# An antibody Fv against a nucleotidyltransferase

The starting design is an antibody Fv resting on a mostly helical face of a nucleotidyltransferase. All structures and outcomes here are model predictions, untested by experiment.

Target: MERLRQRYEDAKRALKTLEEVINEPYSLVVRDATIQRFEYTFEAVWKFLREYLRNKEGIICNSPKSCFRETFGLGFLKEEEAAEFLEMTDRRNETSHTYKEEVAQLIYSKTKGYFFLMQNLVNKLVDKL

Starting design: VH: QVQLQESGPGLVAPSQSLSITCTVSGFSLTNFGVNWVRQPPGKGLEWLGMIAYDGGTAYNSALKSRLSISKDNSKSQVFLKMNSLHTDDTARYYCARSMLGANVYWGQGTTLTVSS VL: DIVLTQSPASLSASVGETVTITCRASGNVGKYLAWYQQKQGKSPQLLVYYTSILEDGVPSRFSGSGSGTQYSLKINSLQPDDFGSYYCQHGDDRSWTFGGGTKLEIK

Here is the predicted structure of the unmutated complex.
């Protein structure tokens, strides 16, 4: 329970930082900040999800994709949302390649949508606590 | 961790019936569907049928008259029954858990030989 | 029912080469197209699903693409472990089907 609360607070803080940057006017500096905040927000959210699944559902999952599949099976995600989280995981895995212009622009262009998906999932998990 | 394991009779005579059990662990059959797939020796993969989380079934249209899929959610078991066996039904039989139109987790399969 | 036509049926290539396997559907399958690798004597292993999503542990040199009725699996920089059989597959709430397979052999 205390670990679960800490993971939630980490996810909440990360989501707040991402929310603050996704509405800033475009610049290369804003794009870099957005991608960095997406990266660590994704990590915080899926680690909160993993702890929730272990603690509240008795489900062991050791990767973001496995956790999102189990989350779909429990009814927290519609099929389309699950596909989006799985695709988001591929974009997260590409953040180490943002020195390539096309990779950076792709991730940046999707980050606002990713923010809302992650925020909605965290809200659903908290409602079940 | 998600696991699926098939168990069956191994050898069956022609015209008899087959019953194969898929035992699952690490997930609930009320949350996910299961597919049955077979592979004859040296040949490709053939879908047999499925049972959805809610118990709905669908079957390969060429085999539908001989197939029945059911499950017991409380025992974590899915059952494949096939009647009127032919030697052409000799194959390795797999169960798999599906998501997004794909089979993500597979059993190791069990071999069925149909022979006099 | 959807029929998947997979080509080529067999392919020889050297380590380090890039290969492409294609899958053509008899009707629009949308995003519901998956690819599997199968090594001799083993269960099939999912590589790509929902057209382009990689399964866990699949190297990024594998990629899937396509839409409507035309789909491809591309393997960059072939490694020794990549030789084996490949299948495309479509599935929805009514029926599932596999392509005929492609055998990828070392040249």
């Amino acid at each position: 329970m205390e670990r679960l609360r800490q993971r939630y607070e980490d996810a909440k803080r990360a989501l707040k930082t991402l929310e603050e940057v996704i509405n800033e006017p475009y610049s290369l500096v804003v794009r870099d900040a957005t991608i960095q905040r997406f990266e660590y927000t994704f990590e915080a959210v899926w680690k909160f999800l993993r702890e929730y699944l272990r603690n509240k559902e008795g489900i062991i999952c050791n990767s973001p994709k496995s956790c999102f599949r189990e989350t779909f099976g429990l009814g927290f995600l519609k099929e389309e949302e699950a596909a989006e989280f799985l695709e988001m995981t591929d974009r997260r895995n590409e953040t180490s390649h943002t020195y390539k212009e096309e990779v950076a622009q792709l991730i940046y262009s999707k980050t606002k949508g990713y923010f809302f998906l992650m925020q909605n999932l965290v809200n659903k998990l908290v409602d079940k606590l | 961790q998600v696991q699926l394991q098939e168990s069956g009779p191994g050898l069956v005579a022609p015209s008899q019936s087959l019953s194969i059990t898929c035992t699952v662990s690490g997930f609930s059959l009320t949350n996910f569907g299961v597919n049955w797939v077979r592979q004859p020796p040296g040949k490709g993969l053939e879908w047999l049928g499925m049972i959805a989380y809610d118990g709905g079934t669908a079957y390969n249209s060429a085999l539908k008259s001989r197939l029945s899929i059911s499950k017991d959610n409380s025992k974590s078991q899915v059952f494949l029954k096939m009647n009127s066996l032919h030697t052409d039904d000799t194959a390795r039989y797999y169960c798999a858990r599906s998501m997004l139109g794909a089979n993500v987790y597979w059993g190791q399969g069990t071999t069925l030989t149909v022979s006099s | 029912d959807i029929v998947l036509t997979q080509s080529p049926a067999s392919l020889s290539a050297s380590v380090g080469e890039t290969v492409t396997i294609t899958c053509r559907a008899s009707g629009n399958v949308g995003k519901y197209l998956a690819w599997y690798q199968q090594k001799q004597g083993k269960s099939p292993q999912l590589l790509v699903y929902y057209t382009s999503i990689l399964e866990d542990g699949v190297p990024s040199r594998f990629s899937g693409s396509g839409s409507g009725t035309q789909y491809s699996l591309k393997i960059n920089s072939l490694q020794p472990d990549d030789f084996g059989s490949y299948y495309c597959q479509h599935g929805d709430d009514r029926s599932w089907t596999f392509g005929g397979g492609t055998k990828l052999e070392i040249k």

Numbering runs sequentially along each chain, rather than by an antibody scheme. Heavy-chain CDR-H3 and light-chain CDR-L2 surround target Arg69, while CDR-H1 lies against target Glu70 and Gly73. Each candidate is built from the reference, the best design so far.

## CDR-L2 and the heavy-chain loops

What do heavy-chain F32I and light-chain I53R and D56E do to binding? Phe32 packs against target Glu70 and Gly73, and Ile53 against target Leu86 and Glu87. Asp56 meets target Ser63, Lys65 and Arg69.

Result: Predicted binding is greatly impaired, and the reference stays. The model cannot place this candidate reliably, so no single mutation can be blamed.

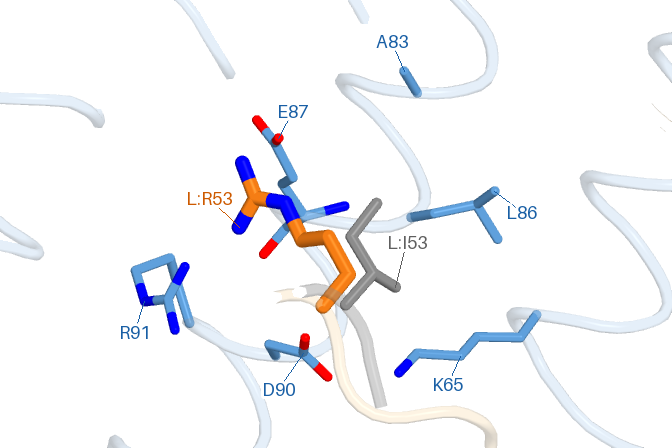
Light-chain I53R laid onto the reference pose near target Leu86 and Glu87, with the old side chain gray, the new orange and the target blue. Dashes in these pictures mark polar contacts in a single prediction; the text goes by what most predictions agree on, which may be fewer bonds.

How does heavy-chain M99P and V104P with light-chain Y50L compare with the reference? Met99 touches target Arg69 and Phe72, Val104 target Arg69, and Tyr50 target Ala83.

Result: It falls far short in predicted affinity, with no dependable pose. Two prolines may distort CDR-H3.

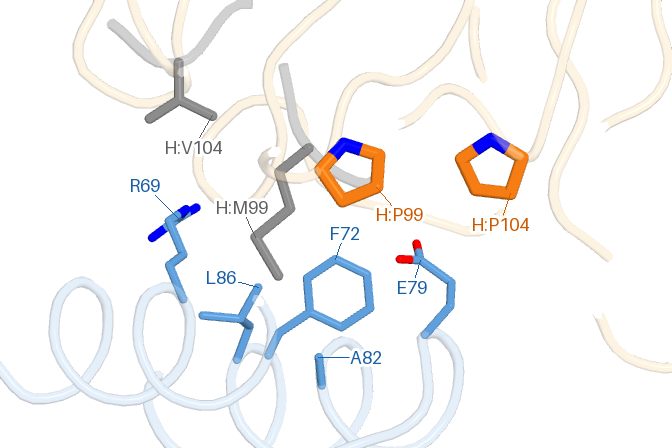
Heavy-chain M99P and V104P near target Arg69 and Phe72.

Does the Fv hold on as well with heavy-chain G26A and light-chain L54P? Gly26 grazes target Glu70, and the Leu54 backbone hydrogen-bonds to target Lys65 and Asp90.

Result: No, it is predicted to hold far less well, and its placement is uncertain. Proline lacks a backbone NH, which could cost a hydrogen bond.

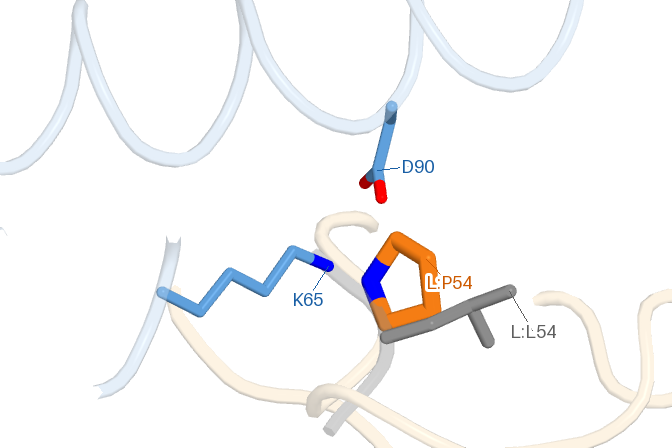
Light-chain L54P laid onto the reference pose beside target Lys65 and Asp90.

What is the effect of heavy-chain Y105S with light-chain I53W? Tyr105 hydrogen-bonds to target Arg69, and Ile53 lies against target Leu86 and Glu87.

Result: Modelled binding is severely impaired, and no trustworthy pose emerges. Serine may be too short, or tryptophan too bulky.

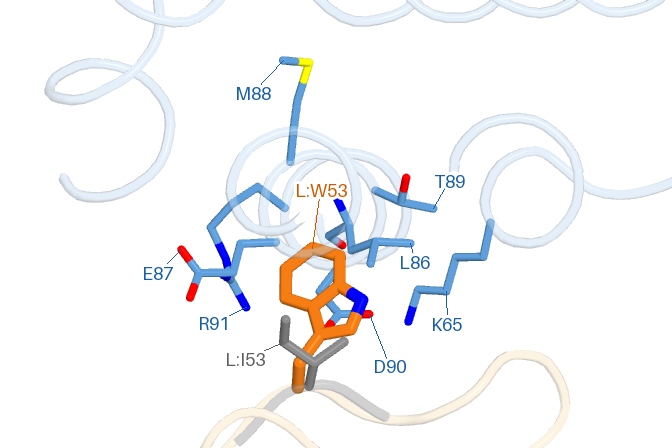
Light-chain I53W laid onto the reference pose near target Leu86, Glu87 and Asp90.

## Heavy-chain position 32 and the CDR-L2 backbone

How does heavy-chain F32W with light-chain L54Y measure up? Phe32 covers target Glu70 and Gly73, while Leu54 makes backbone bonds to target Lys65 and Asp90.

Result: It outperforms the reference in predicted affinity and replaces it. Trp32 additionally reaches target Arg69 and Phe72. The broader ring may offset two light-chain losses: Tyr54 bonds only to target Lys65, and Asp56 loses its salt bridge to target Arg69.

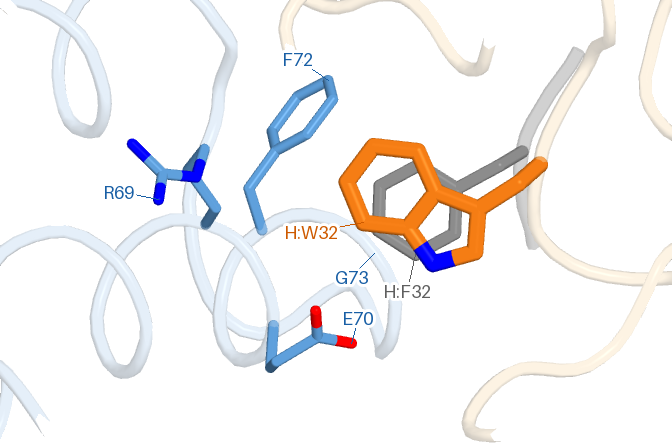
Heavy-chain F32W beside target Arg69, Glu70, Phe72 and Gly73.

Is the hold maintained with heavy-chain V104I and light-chain Y54L? Val104 packs against target Arg69, and the Tyr54 backbone bonds to target Lys65.

Result: Yes, and it is predicted to be stronger, so both mutations carry forward. Ile104 still touches target Arg69, and the restored Leu54 regains target Asp90. Light-chain Tyr49 gains a hydrogen bond to target Arg69, though light-chain Ile53 loses touch with target Ala83. The added bonds may explain the gain.

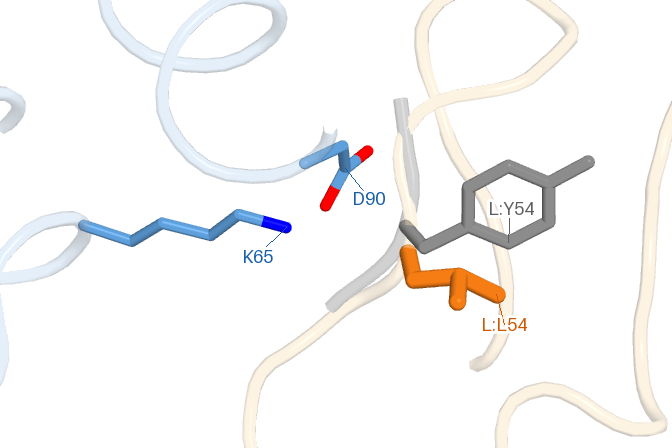
Light-chain Y54L beside target Lys65 and Asp90.

What happens to binding with heavy-chain N31R and W32Y? Asn31 touches target Gly73, and Trp32 covers target Arg69, Phe72 and Gly73.

Result: Predicted binding drops sharply, and the reference stands. Arg31 lies against target Leu74. Tyr32 keeps target Gly73 and hydrogen-bonds to target Glu70 and the Arg69 backbone, but leaves Phe72. Those bonds may not repay the cost of burying a hydroxyl.

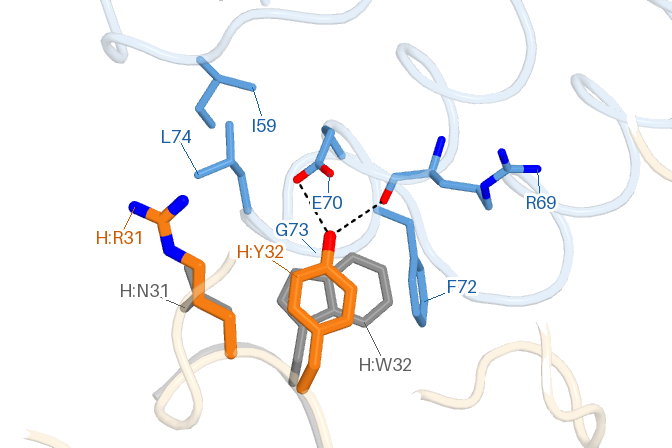
Heavy-chain W32Y and N31R near target Arg69, Glu70, Gly73 and Leu74.

How does heavy-chain W32F, Y53K and N103L compare in affinity? Trp32 touches target Arg69, Phe72 and Gly73, while Tyr53 and Asn103 have no consistent target contact.

Result: It is predicted to beat the reference and takes its place. Phe32 returns to target Glu70 and Gly73, and neither Lys53 nor Leu103 engages the target steadily. The contacts do not explain the improvement.

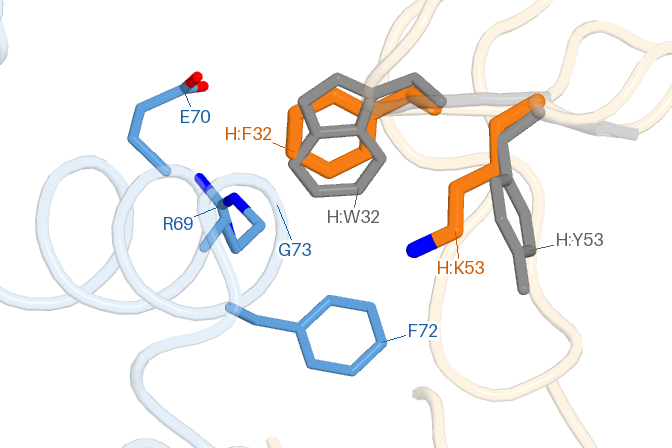
Heavy-chain W32F and Y53K, with target Arg69, Glu70, Phe72 and Gly73.

## CDR-H3 and its neighbours

Does the Fv hold as firmly with heavy-chain L100N and light-chain D56L? Leu100 packs against target Glu79 and Ala83. Asp56 hydrogen-bonds to target Ser63, touches Lys65 and forms a salt bridge with Arg69.

Result: No, the predicted hold is much weaker, with no reliable pose. Making a packing residue polar and removing a paired charge could both hurt.

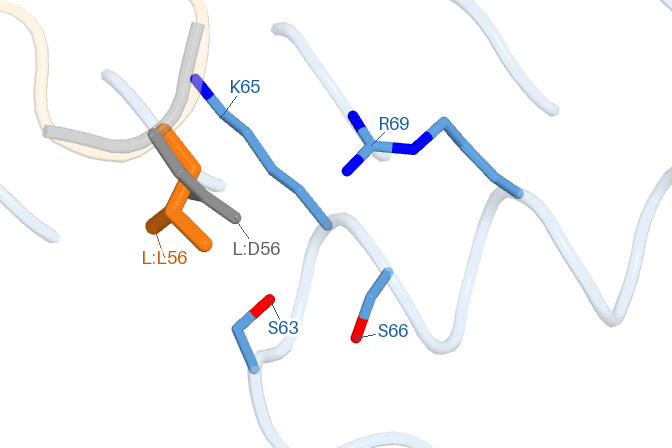
Light-chain D56L laid onto the reference pose near target Ser63, Lys65 and Arg69.

How do heavy-chain Y105F and light-chain S52D affect binding? Tyr105 both hydrogen-bonds to and rests against target Arg69, while Ser52 brushes target Asp90.

Result: Computed binding is greatly impaired. Phe105 only skims target Arg69, and light-chain Tyr49 loses its bond there too. The missing hydroxyl may matter, as may placing Asp52 near the like charge of target Asp90.

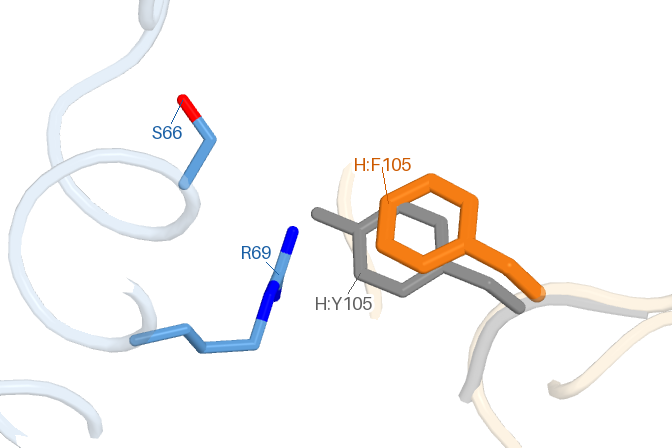
Heavy-chain Y105F beside target Ser66 and Arg69.

Where does heavy-chain L100V with light-chain S52A and L54F stand against the reference? Leu100 touches target Glu79 and Ala83, Ser52 grazes target Asp90, and the Leu54 backbone bonds to target Lys65 and Asp90.

Result: It falls far below in predicted affinity. Ala52 and Phe54 preserve their contacts, but Val100 trades packing for a backbone bond to target Glu79. Heavy-chain Tyr105 lets go of target Arg69, and light-chain Tyr32 loses its bond to target Glu79. Valine may be too short here.

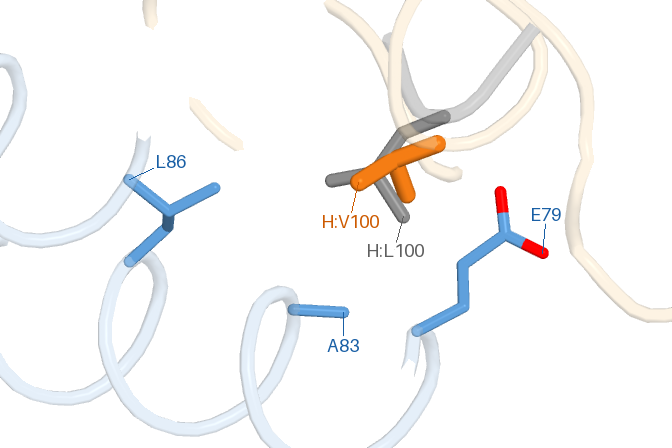
Heavy-chain L100V near target Glu79, Ala83 and Leu86.

Is the grip as good with heavy-chain F32Y and M99F? Phe32 lies on target Glu70 and Gly73, and Met99 on target Arg69 and Phe72.

Result: No, it is predicted to be far poorer. Tyr32 again bonds to target Glu70 and the Arg69 backbone, and Phe99 adds target Leu86. However, target Arg69 loses packing from heavy-chain Tyr105 and its bond to light-chain Tyr49, suggesting that the new rings disturb its surroundings.

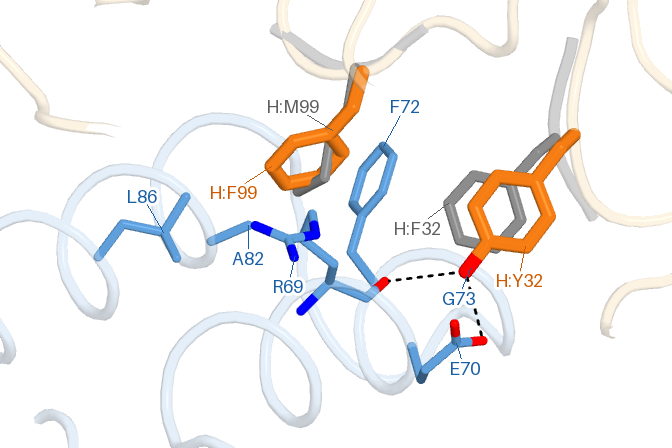
Heavy-chain M99F and F32Y near target Arg69, Glu70, Phe72 and Leu86.

What follows from heavy-chain M99I with light-chain Y32F? Met99 contacts target Arg69 and Phe72, while Tyr32 touches and hydrogen-bonds to target Glu79.

Result: Predicted binding is much worse. Ile99 keeps both partners, but Phe32 cannot make the hydrogen bond, and heavy-chain Tyr105 stops packing against target Arg69. Either loss could contribute.

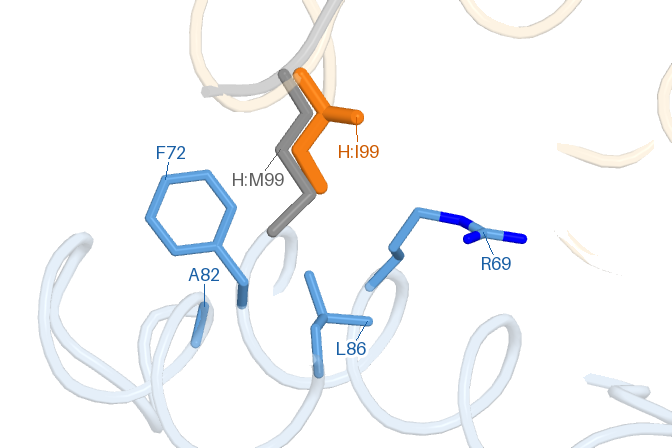
Heavy-chain M99I near target Arg69 and Phe72.

How does heavy-chain L100F with light-chain S52I fare? Leu100 rests on target Glu79 and Ala83, and Ser52 skims target Asp90.

Result: It trails far behind in predicted affinity, and the reference remains. No convincing pose emerges, perhaps because the larger side chains crowd the interface.

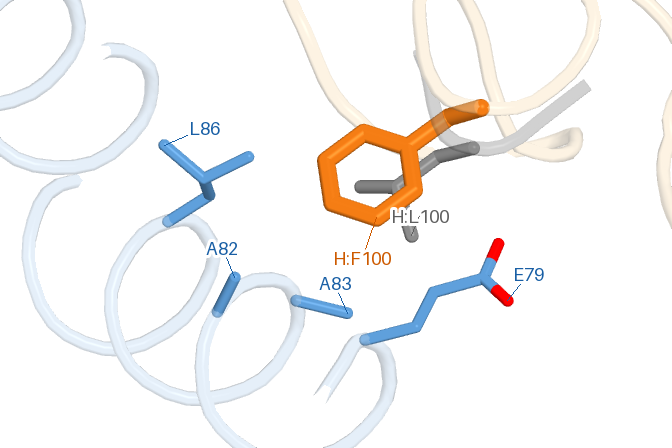
Heavy-chain L100F near target Glu79, Ala82, Ala83 and Leu86.

## What this target wants

The best design differs from the start by heavy-chain Y53K, N103L and V104I. It is predicted to bind far better, with a confidently modelled interface.

Final design: VH: QVQLQESGPGLVAPSQSLSITCTVSGFSLTNFGVNWVRQPPGKGLEWLGMIAKDGGTAYNSALKSRLSISKDNSKSQVFLKMNSLHTDDTARYYCARSMLGALIYWGQGTTLTVSS VL: DIVLTQSPASLSASVGETVTITCRASGNVGKYLAWYQQKQGKSPQLLVYYTSILEDGVPSRFSGSGSGTQYSLKINSLQPDDFGSYYCQHGDDRSWTFGGGTKLEIK

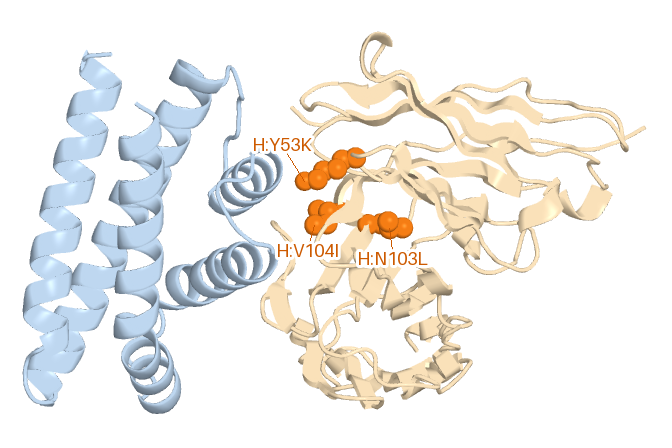
The final complex, with the target pale blue, the binder pale orange and side chains differing from the start as orange spheres.

The predictions favor surrounding target Arg69 with acids at light-chain 55 and 56, tyrosines at light-chain 49 and heavy-chain 105, and nonpolar packing from heavy-chain Met99 and Ile104. Heavy-chain Arg97 pairs with target Glu70, and phenylalanine or tryptophan at heavy-chain 32 covers target Gly73.

Toward target Glu79, Ala83 and Leu86, they favor keeping heavy-chain Leu100 and light-chain Tyr32, Tyr50 and Ile53. Light-chain 54 should keep its backbone free to bond with target Lys65 and Asp90.

Because mutations always come in groups, the cautions are inferences: avoid prolines in the contact loops, tyrosine at heavy-chain 32, replacing heavy-chain Met99 or Leu100, and removing the hydroxyls that meet target Arg69 and Glu79.